The starting design is a 122-residue nanobody (VHH) directed at a MarR family transcriptional regulator, and the model cannot settle on where it sits on that target. All structures and outcomes described here are computed rather than measured, with binding predicted from the score a model gives the interface.

The target sequence, which may represent a single domain, is: MRAKREYRNREGTEVAILDALVDRADDGMTVFELRAAVEVDIDELEQALSMLKEDDLIVVESNSETVIKPADRVVPDEPADEDDDQSIGEWLRDRMPF

The starting nanobody sequence is: QVQLVESGGGVVQPGRSLRLSCAASGFTSGGDDMGWYRQAPGKQRELVAWISRPGESINYADSVKGRFTISRDNSKNTMYLQMNSLKPEDTAVYYCATVKENLDFASGLVHWGQGTQVTVSS

Here is the predicted structure of the unmutated complex.
């Protein structure tokens, strides 16, 4: 599953982060899981996350653990019948971050 | 305020074992997700193992499954990485890391240790 098209006209790292988060929207991802999924330096990850936070495209939840989730408007409206090839999401699921 | 100090690195022959320790101070309580990353020369830093405090969920990189074991001693505020059957490909600087409880994007998202060198060679 990928972020809505209107949020994909951004730098590649930011789009990759949004796509990873949309694929795990209900659970969210820790910084470590995102780092592993996007495969960039932690400094680049922090810069991209800061940009997304400034635009209110991500939220941080601190319940039993601190996770990052996509803003609701980033997540596609069609949760059940996804016929798009979500290769980014499938690629992330093959990695071992959780 | 938060400090992470790694120890236990060294030079060993292939097939041998090492045990890394990460002592935490300055408190990373509640939602303390801790783990080990490593970085070999010329490569990106990669996740090795991760442990979440709630429920003690544990994840390993494929390259270390079955050989490395992560554990935590909460009474000493210390995390360990037991590394068995070491290979030359495991040569890297190993970093202890924890996610900040209050993610402050201006000051960074992760507390990192200084790293400890592990070298596996004959």
């Amino acid at each position: 599953m990928r972020a809505k098209r209107e949020y994909r006209n951004r730098e590649g790292t930011e789009v990759a982060i949004l796509d990873a988060l949309v694929d795990r929207a209900d659970d969210g991802m820790t910084v470590f899981e995102l780092r592993a999924a996007v495969e960039v330096d932690i400094d680049e990850l922090e810069q991209a996350l800061s940009m997304l936070k400034e635009d209110d495209l991500i939220v941080v939840e601190s319940n039993s653990e601190t996770v990052i989730k996509p803003a609701d408007r980033v997540v596609p409206d069609e949760p059940a019948d996804e016929d798009d090839d979500q290769s980014i999401g499938e690629w992330l699921r093959d990695r071992m971050p959780f | 305020q938060v400090q992470l100090v790694e120890s236990g690195g060294g030079v060993v022959q292939p097939g041998r074992s090492l045990r890394l320790s990460c002592a935490a101070s300055g408190f990373t309580s509640g939602g303390d997700d801790m783990g080990w990353y490593r970085q070999a020369p010329g490569k990106q830093r990669e996740l090795v193992a991760w442990i979440s405090r709630p429920g003690e969920s544990i994840n390993y990189a494929d390259s270390v499954k079955g050989r490395f074991t992560i554990s935590r001693d909460n009474s000493k505020n210390t995390m360990y990485l037991q590394m068995n059957s070491l290979k030359p490909e495991d040569t890297a600087v190993y970093y202890c890391a924890t996610v900040k409880e209050n993610l402050d994007f201006a000051s960074g998202l992760v507390h990192w240790g200084q790293g400890t060198q592990v070298t596996v060679s004959s």

Residues are numbered sequentially along each chain, not by an antibody scheme. Every replacement is in the binder, and each variant is built on and compared with the baseline, the best design up to that point.

The replacement p.Ala97Ser adds a hydroxyl at the base of CDR3, where the alanine's contacts cannot be assigned without a reliable pose. Predicted affinity is higher, and the variant becomes the baseline. The nanobody now has a defined position, with Ser97 just grazing target Phe32. So slight a contact does not explain the gain, which may be an indirect effect on the loop.

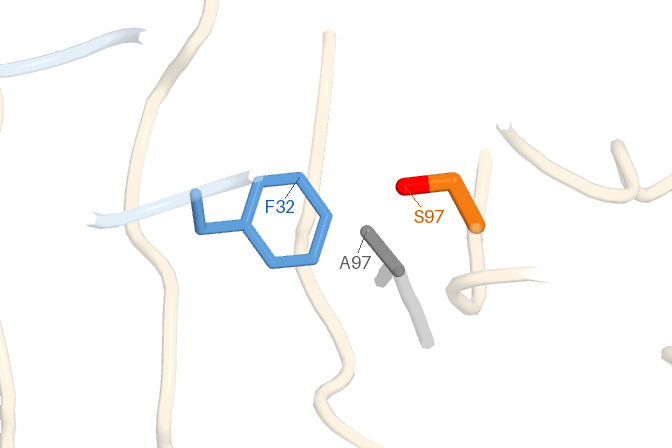
Close-up of p.Ala97Ser with target Phe32, showing the old side chain in gray, the new one in orange and the target in blue. Each close-up shows one of several predicted models, with close polar atoms joined by dashes; only those that persist from model to model count as bonds in the text.

In CDR1, p.Asp33Thr replaces an aspartate that hydrogen-bonds to target Thr30, rests against Thr30 and Phe32, and lies near the like-charged Glu65. The variant is inferior by the score. Threonine keeps the Phe32 contact and hydrogen-bonds to Glu65, but leaves Thr30. Binder Val110 also reaches target Phe32, while binder Pro54 loses Glu65. Relieving the charge repulsion apparently does not make up for the lost contacts.

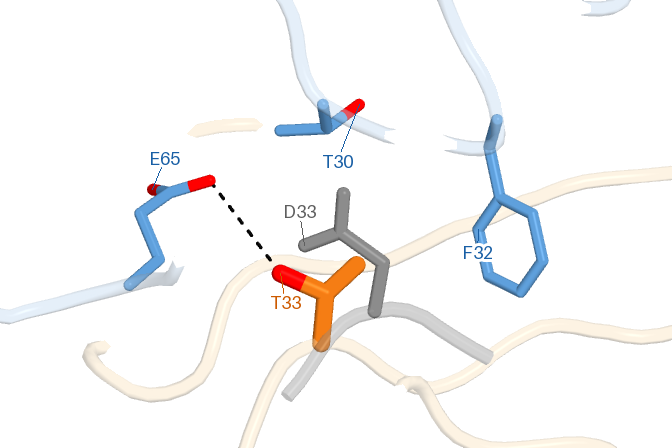
The replacement p.Asp33Thr is shown with target Thr30, Phe32 and Glu65.

The neighboring p.Met34Val shortens a CDR1 residue that has only marginal contact with target Phe32. Predicted affinity is lower. Valine is equally peripheral, but binder Asp32 loses its hydrogen bonds to target Thr66. Binder Arg53 gains a salt bridge to target Glu33 and contact with Glu65, while approaching the like-charged Arg24. Position 34 therefore seems to act through the placement of nearby residues.

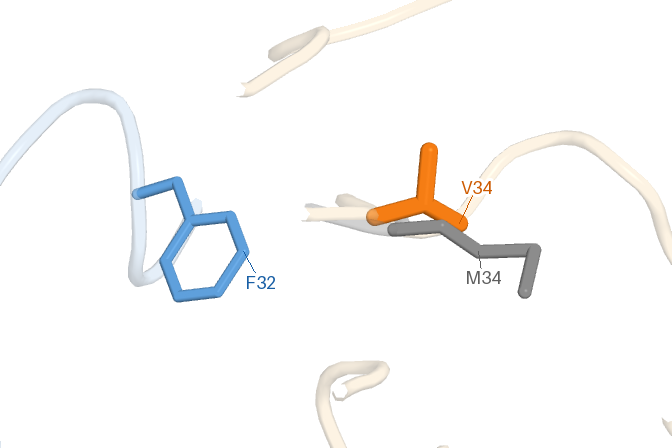
Close-up of p.Met34Val with target Phe32.

In CDR2, p.Trp50Leu removes an indole ring that lies against Phe32 and Glu33 on a target helix. By the score, this variant is inferior to the baseline. It cannot be placed reliably, plausibly because leucine covers less of the helix than the broad, flat ring does.

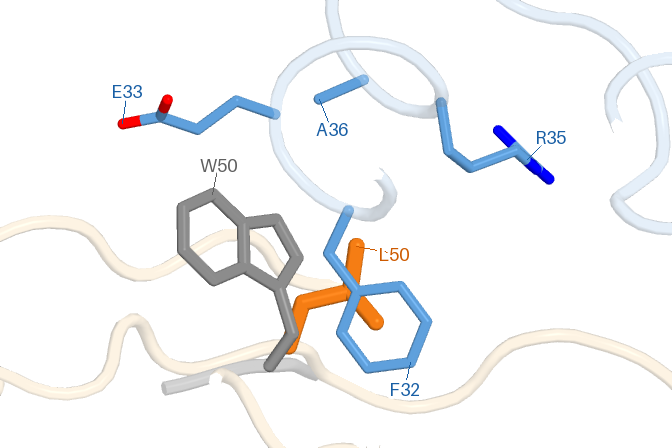
Target Phe32, Glu33, Arg35 and Ala36 are drawn around p.Trp50Leu.

The variant p.Asp32Tyr + p.Phe105Gly alters CDR1 and CDR3. Binder Asp32 hydrogen-bonds to the backbone and side chain of target Thr66, close to Glu65, while binder Phe105 lies against target Leu49, Ser50, Lys53, Ile58 and Val60. Predicted affinity is far lower, and no dependable pose remains. Losing either the polar anchor or the aromatic packing could be responsible, and the pair does not separate them.

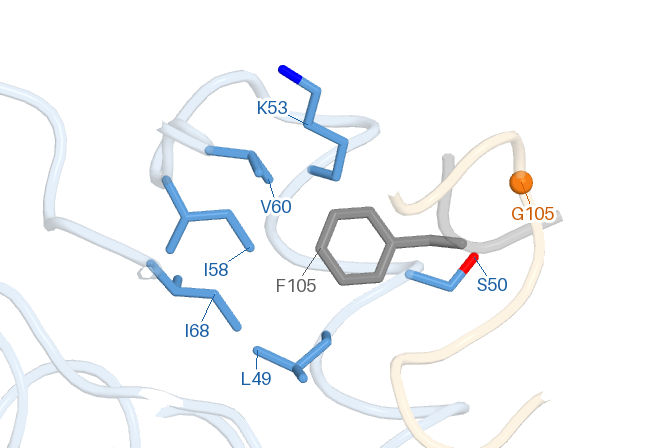
The replacement p.Phe105Gly, laid onto the earlier design's pose, is shown with target Leu49, Ser50, Lys53, Ile58, Val60 and Ile68.

With p.Leu103Phe, an aromatic ring replaces a CDR3 leucine that contacts target Thr66. The result is inferior by the score. Phenylalanine keeps Thr66 and adds target Val31 and Val60, but binder Leu109 loses its packing against target Ile42, Leu45 and Leu49. The local gain appears to cost hydrophobic contact further along the loop.

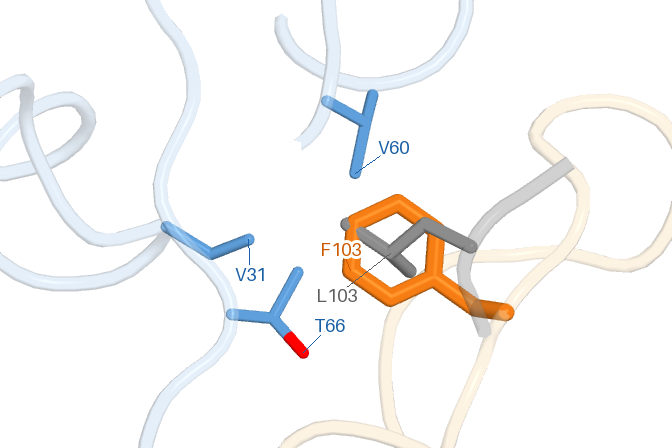
Close-up of p.Leu103Phe with target Val31, Val60 and Thr66.

The pair p.Arg53Tyr + p.Val99Leu changes a CDR2 arginine that hydrogen-bonds to the backbone of target Ser64 and a CDR3 valine seated against target Val31 and Phe32. Predicted affinity is much lower than for the baseline. The pose becomes uncertain, perhaps through loss of the hydrogen bond, crowding by the longer leucine, or both.

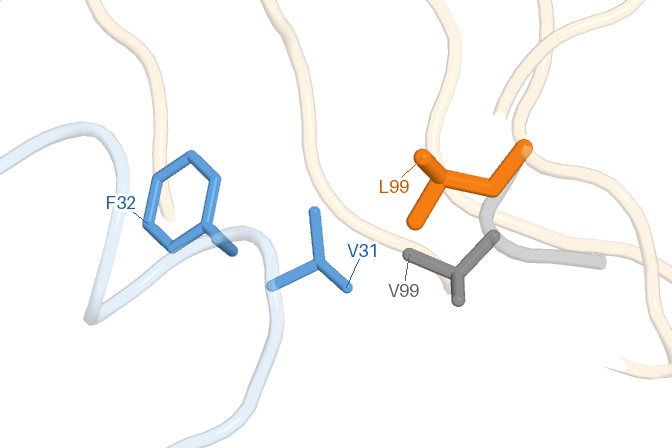
The replacement p.Val99Leu is shown with target Val31 and Phe32.

On its own, p.Arg53Trp replaces the same arginine, the partner of the target Ser64 backbone. This variant is inferior by the score and has no well-defined placement. A flexible hydrogen-bond donor probably suits this acidic target loop better than a rigid aromatic group, a reading also consistent with the tyrosine variant.

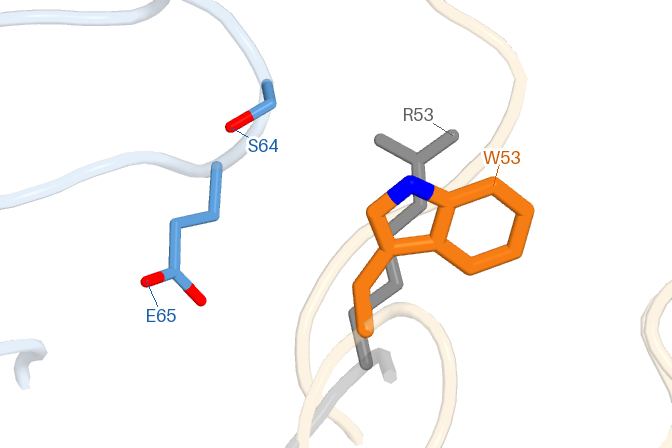
Target Ser64 and Glu65 are drawn beside p.Arg53Trp.

In p.Asp32Leu + p.Trp50Met, the residues replaced are the aspartate bonded to target Thr66 and the tryptophan covering target Phe32 and Glu33. Predicted affinity is lower. Leu32 makes no lasting contact, and Met50 retains only Phe32. Binder Asp33 gains a hydrogen bond to the target Phe32 backbone and binder Arg53 a salt bridge to target Glu65, while Phe105 and Leu109 in CDR3 lose some packing. The new polar contacts seem insufficient compensation, although the loss cannot be apportioned between the replacements.

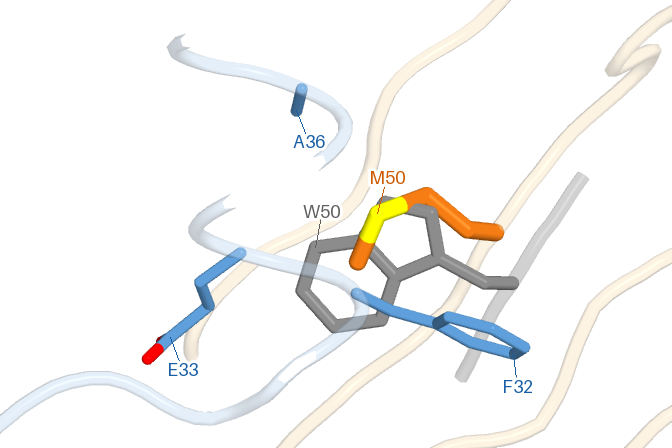
Close-up of p.Trp50Met with target Phe32, Glu33 and Ala36.

The variant p.Gly35Ala + p.Gly108Thr adds side chains in CDR1 and CDR3, where the glycines scarcely reach target Phe32 and Glu46, respectively. It is superior by the score, and both replacements enter the baseline. Ala35 now sits against Phe32 and Thr108 against Glu46. The backbone of binder Phe105 hydrogen-bonds to target Ser50 in place of the earlier packing, and binder Leu109 loses target Val31. Filling small gaps is a likely reason for the gain, but neither replacement can be credited alone.

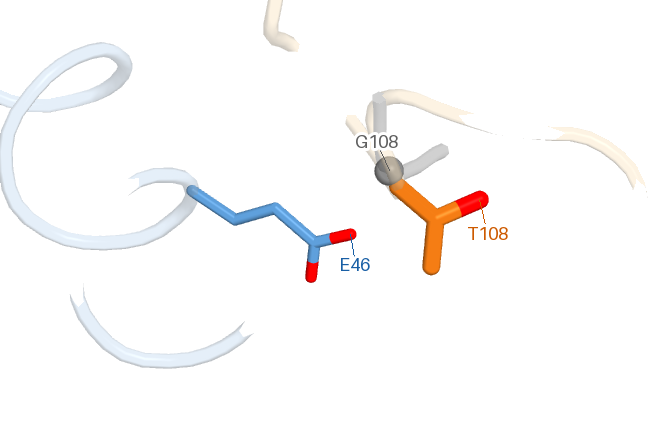
The replacement p.Gly108Thr is shown with target Glu46.

The replacement p.Asp32Gly removes a side chain that, in this baseline, contacts target Glu65 and Thr66 and hydrogen-bonds to the latter's backbone and side chain. Predicted affinity is far lower. Glycine has no persistent contact with the target. The aspartate's hydrogen bonds thus appear to outweigh any repulsion from Glu65, though added flexibility in CDR1 may also contribute.

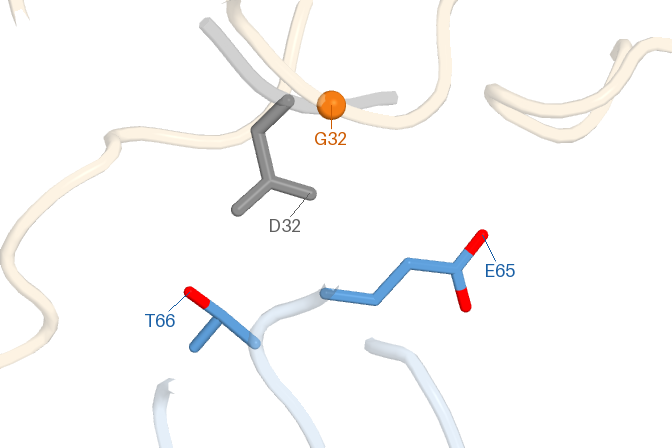
Close-up of p.Asp32Gly with target Glu65 and Thr66.

The pair p.Asp33Phe + p.Trp50Ile changes two residues that border target Phe32. The aspartate also hydrogen-bonds to target Thr30 and touches Glu65, and the tryptophan also meets target Glu33. By the score the variant is far inferior, and its position on the target is unresolved. Shrinking residue 50 probably contributes, as it did with leucine, while the effect of the bulky Phe33 is not isolated.

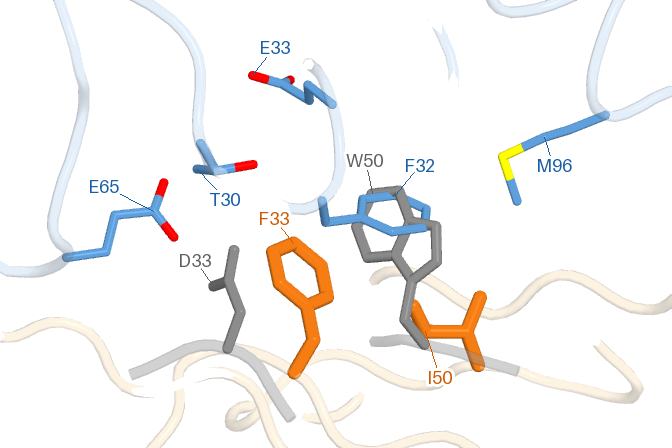
The replacements p.Asp33Phe + p.Trp50Ile are shown with target Thr30, Phe32, Glu33, Glu65 and Met96.

In CDR3, p.Leu103Trp enlarges the leucine that rests against target Thr66. Predicted affinity is higher, and this variant becomes the baseline. The indole lies against target Glu46 and Leu49, on a helix. Binder Leu109 regains target Val31, although binder Asp33 loses its bond to target Thr30 and binder Phe105 loses target Ile58 and Ile68. Phenylalanine at position 103 stayed by Thr66 on an earlier baseline, so the benefit may come from reaching the helix rather than from aromatic character alone.

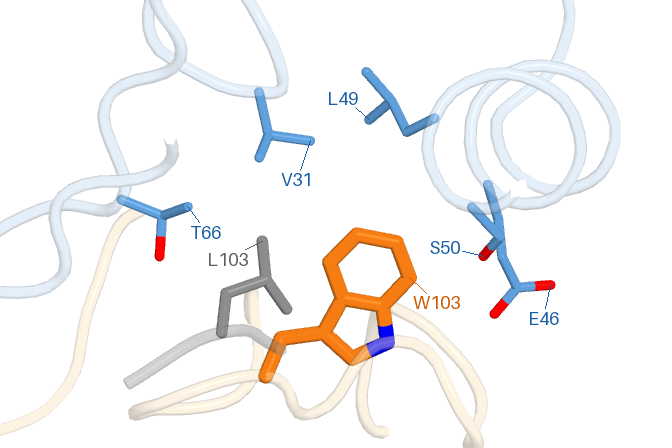
Target Val31, Glu46, Leu49, Ser50 and Thr66 are drawn around p.Leu103Trp.

With p.Met34Ile, a branched side chain replaces the methionine that only brushes target Phe32. The variant is far inferior by the score. Isoleucine makes similarly little contact, while binder Asp32 gains packing against target Thr66 and binder Leu109 loses target Ile42. These changes hardly explain so large a drop. Residue 34 usually points into the nanobody core, so the β-branching shared by isoleucine and valine may disturb the support for CDR1.

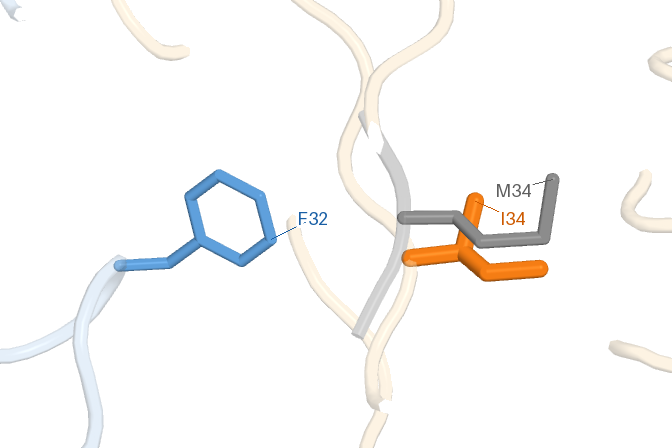
Close-up of p.Met34Ile with target Phe32.

The variant p.Asp32Glu + p.Pro54Ile lengthens the aspartate bonded to target Thr66 and replaces a CDR2 proline, both of which contact target Glu65. Its predicted affinity is much lower. Binder Glu32 preserves the hydrogen bonds but no longer rests against Glu65, and Ile54 finds no stable partner. The bonds alone seem insufficient, and either close packing against this loop or the rigidity of proline may matter.

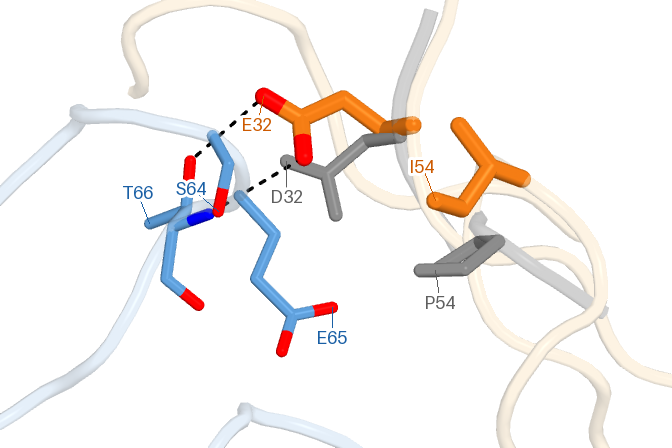
The replacements p.Asp32Glu + p.Pro54Ile are shown with target Ser64, Glu65 and Thr66.

The replacement p.Ser107Gly trims a CDR3 serine that only skims target Glu46. Predicted affinity is essentially unchanged, and the baseline keeps serine. Glycine has the same faint contact, suggesting that this side chain adds little to the interface.

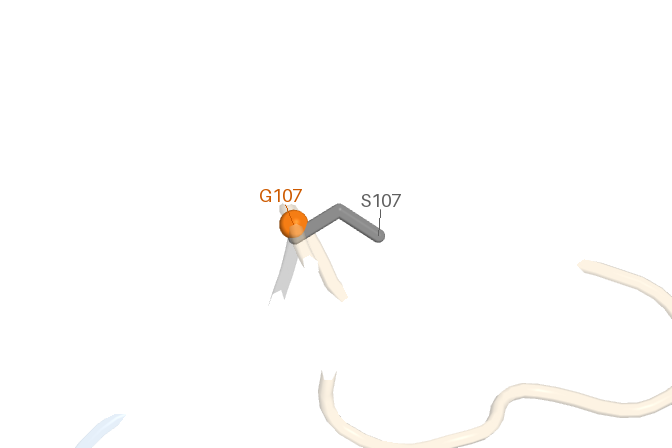
Close-up of p.Ser107Gly, with no target residue near enough to be drawn.

In the same loop, p.Val99Tyr places a large aromatic residue where valine meets target Val31 and Phe32. The score rates the variant far inferior, and the model no longer places it with confidence. The space probably accommodates only a compact side chain, which would also fit the earlier pair containing Leu99.

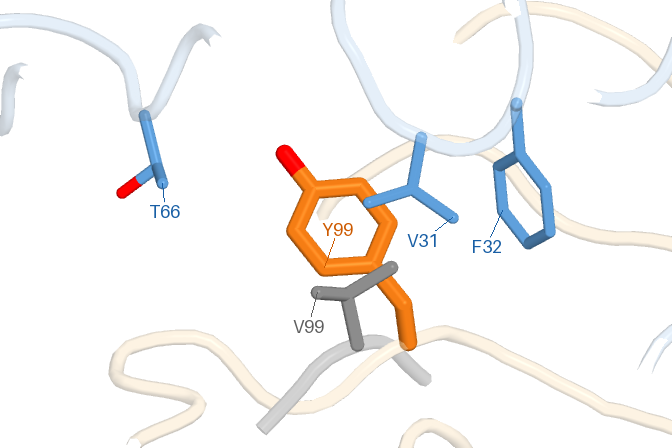
Target Val31, Phe32 and Thr66 are drawn beside p.Val99Tyr.

The best design in the series is p.Gly35Ala + p.Ala97Ser + p.Leu103Trp + p.Gly108Thr. Its predicted affinity is far higher than that of the starting design, and its interface is modelled with confidence.

Its sequence is: QVQLVESGGGVVQPGRSLRLSCAASGFTSGGDDMAWYRQAPGKQRELVAWISRPGESINYADSVKGRFTISRDNSKNTMYLQMNSLKPEDTAVYYCSTVKENWDFASTLVHWGQGTQVTVSS

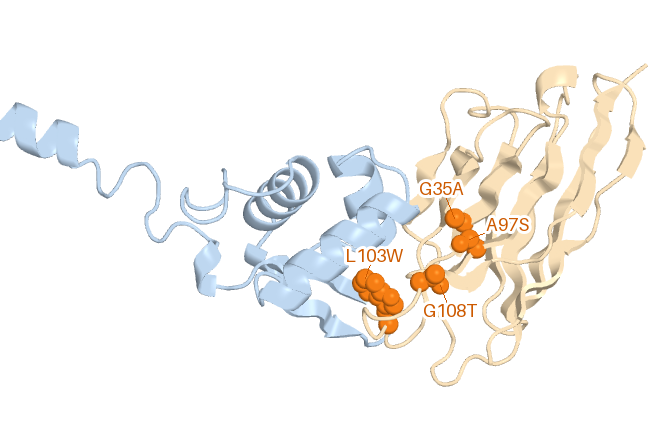
The whole final complex is shown with the target in pale blue, the binder in pale orange and the side chains that differ from the start as orange spheres.

The predictions favor a binder that encloses target Val31 and Phe32 with closely fitted side chains: a broad aromatic Trp50 and a compact hydrophobic Val99, supported by Asp33, a small Ala35 and framework Tyr37. At the target loop from Ser64 to Thr66, they favor a short hydrogen-bond acceptor, Asp32, and a flexible donor, Arg53, with Pro54 alongside.

Across the target surface from Ile42 to Val60, they favor large nonpolar residues in CDR3. Binder Trp103 covers target Glu46 and Leu49, Phe105 lies against target Lys53 and Val60, and Leu109 and Val110 meet target Ile42, with binder Thr108 adding contact at Glu46. In the framework, Arg45 forms a salt bridge with target Asp43 and Leu47 contacts target Arg35. The roles of the framework residues, Leu109 and Val110 rest on modelled contacts alone.

Behind the interface, the predictions prefer Met34 and Ser97 in the binder despite their minimal contact. They argue against β-branching at 34, smaller residues at 50, aromatic residues at 53, added bulk at 99, phenylalanine at 103, and replacing Asp32 or Asp33 merely because an acidic target residue is near.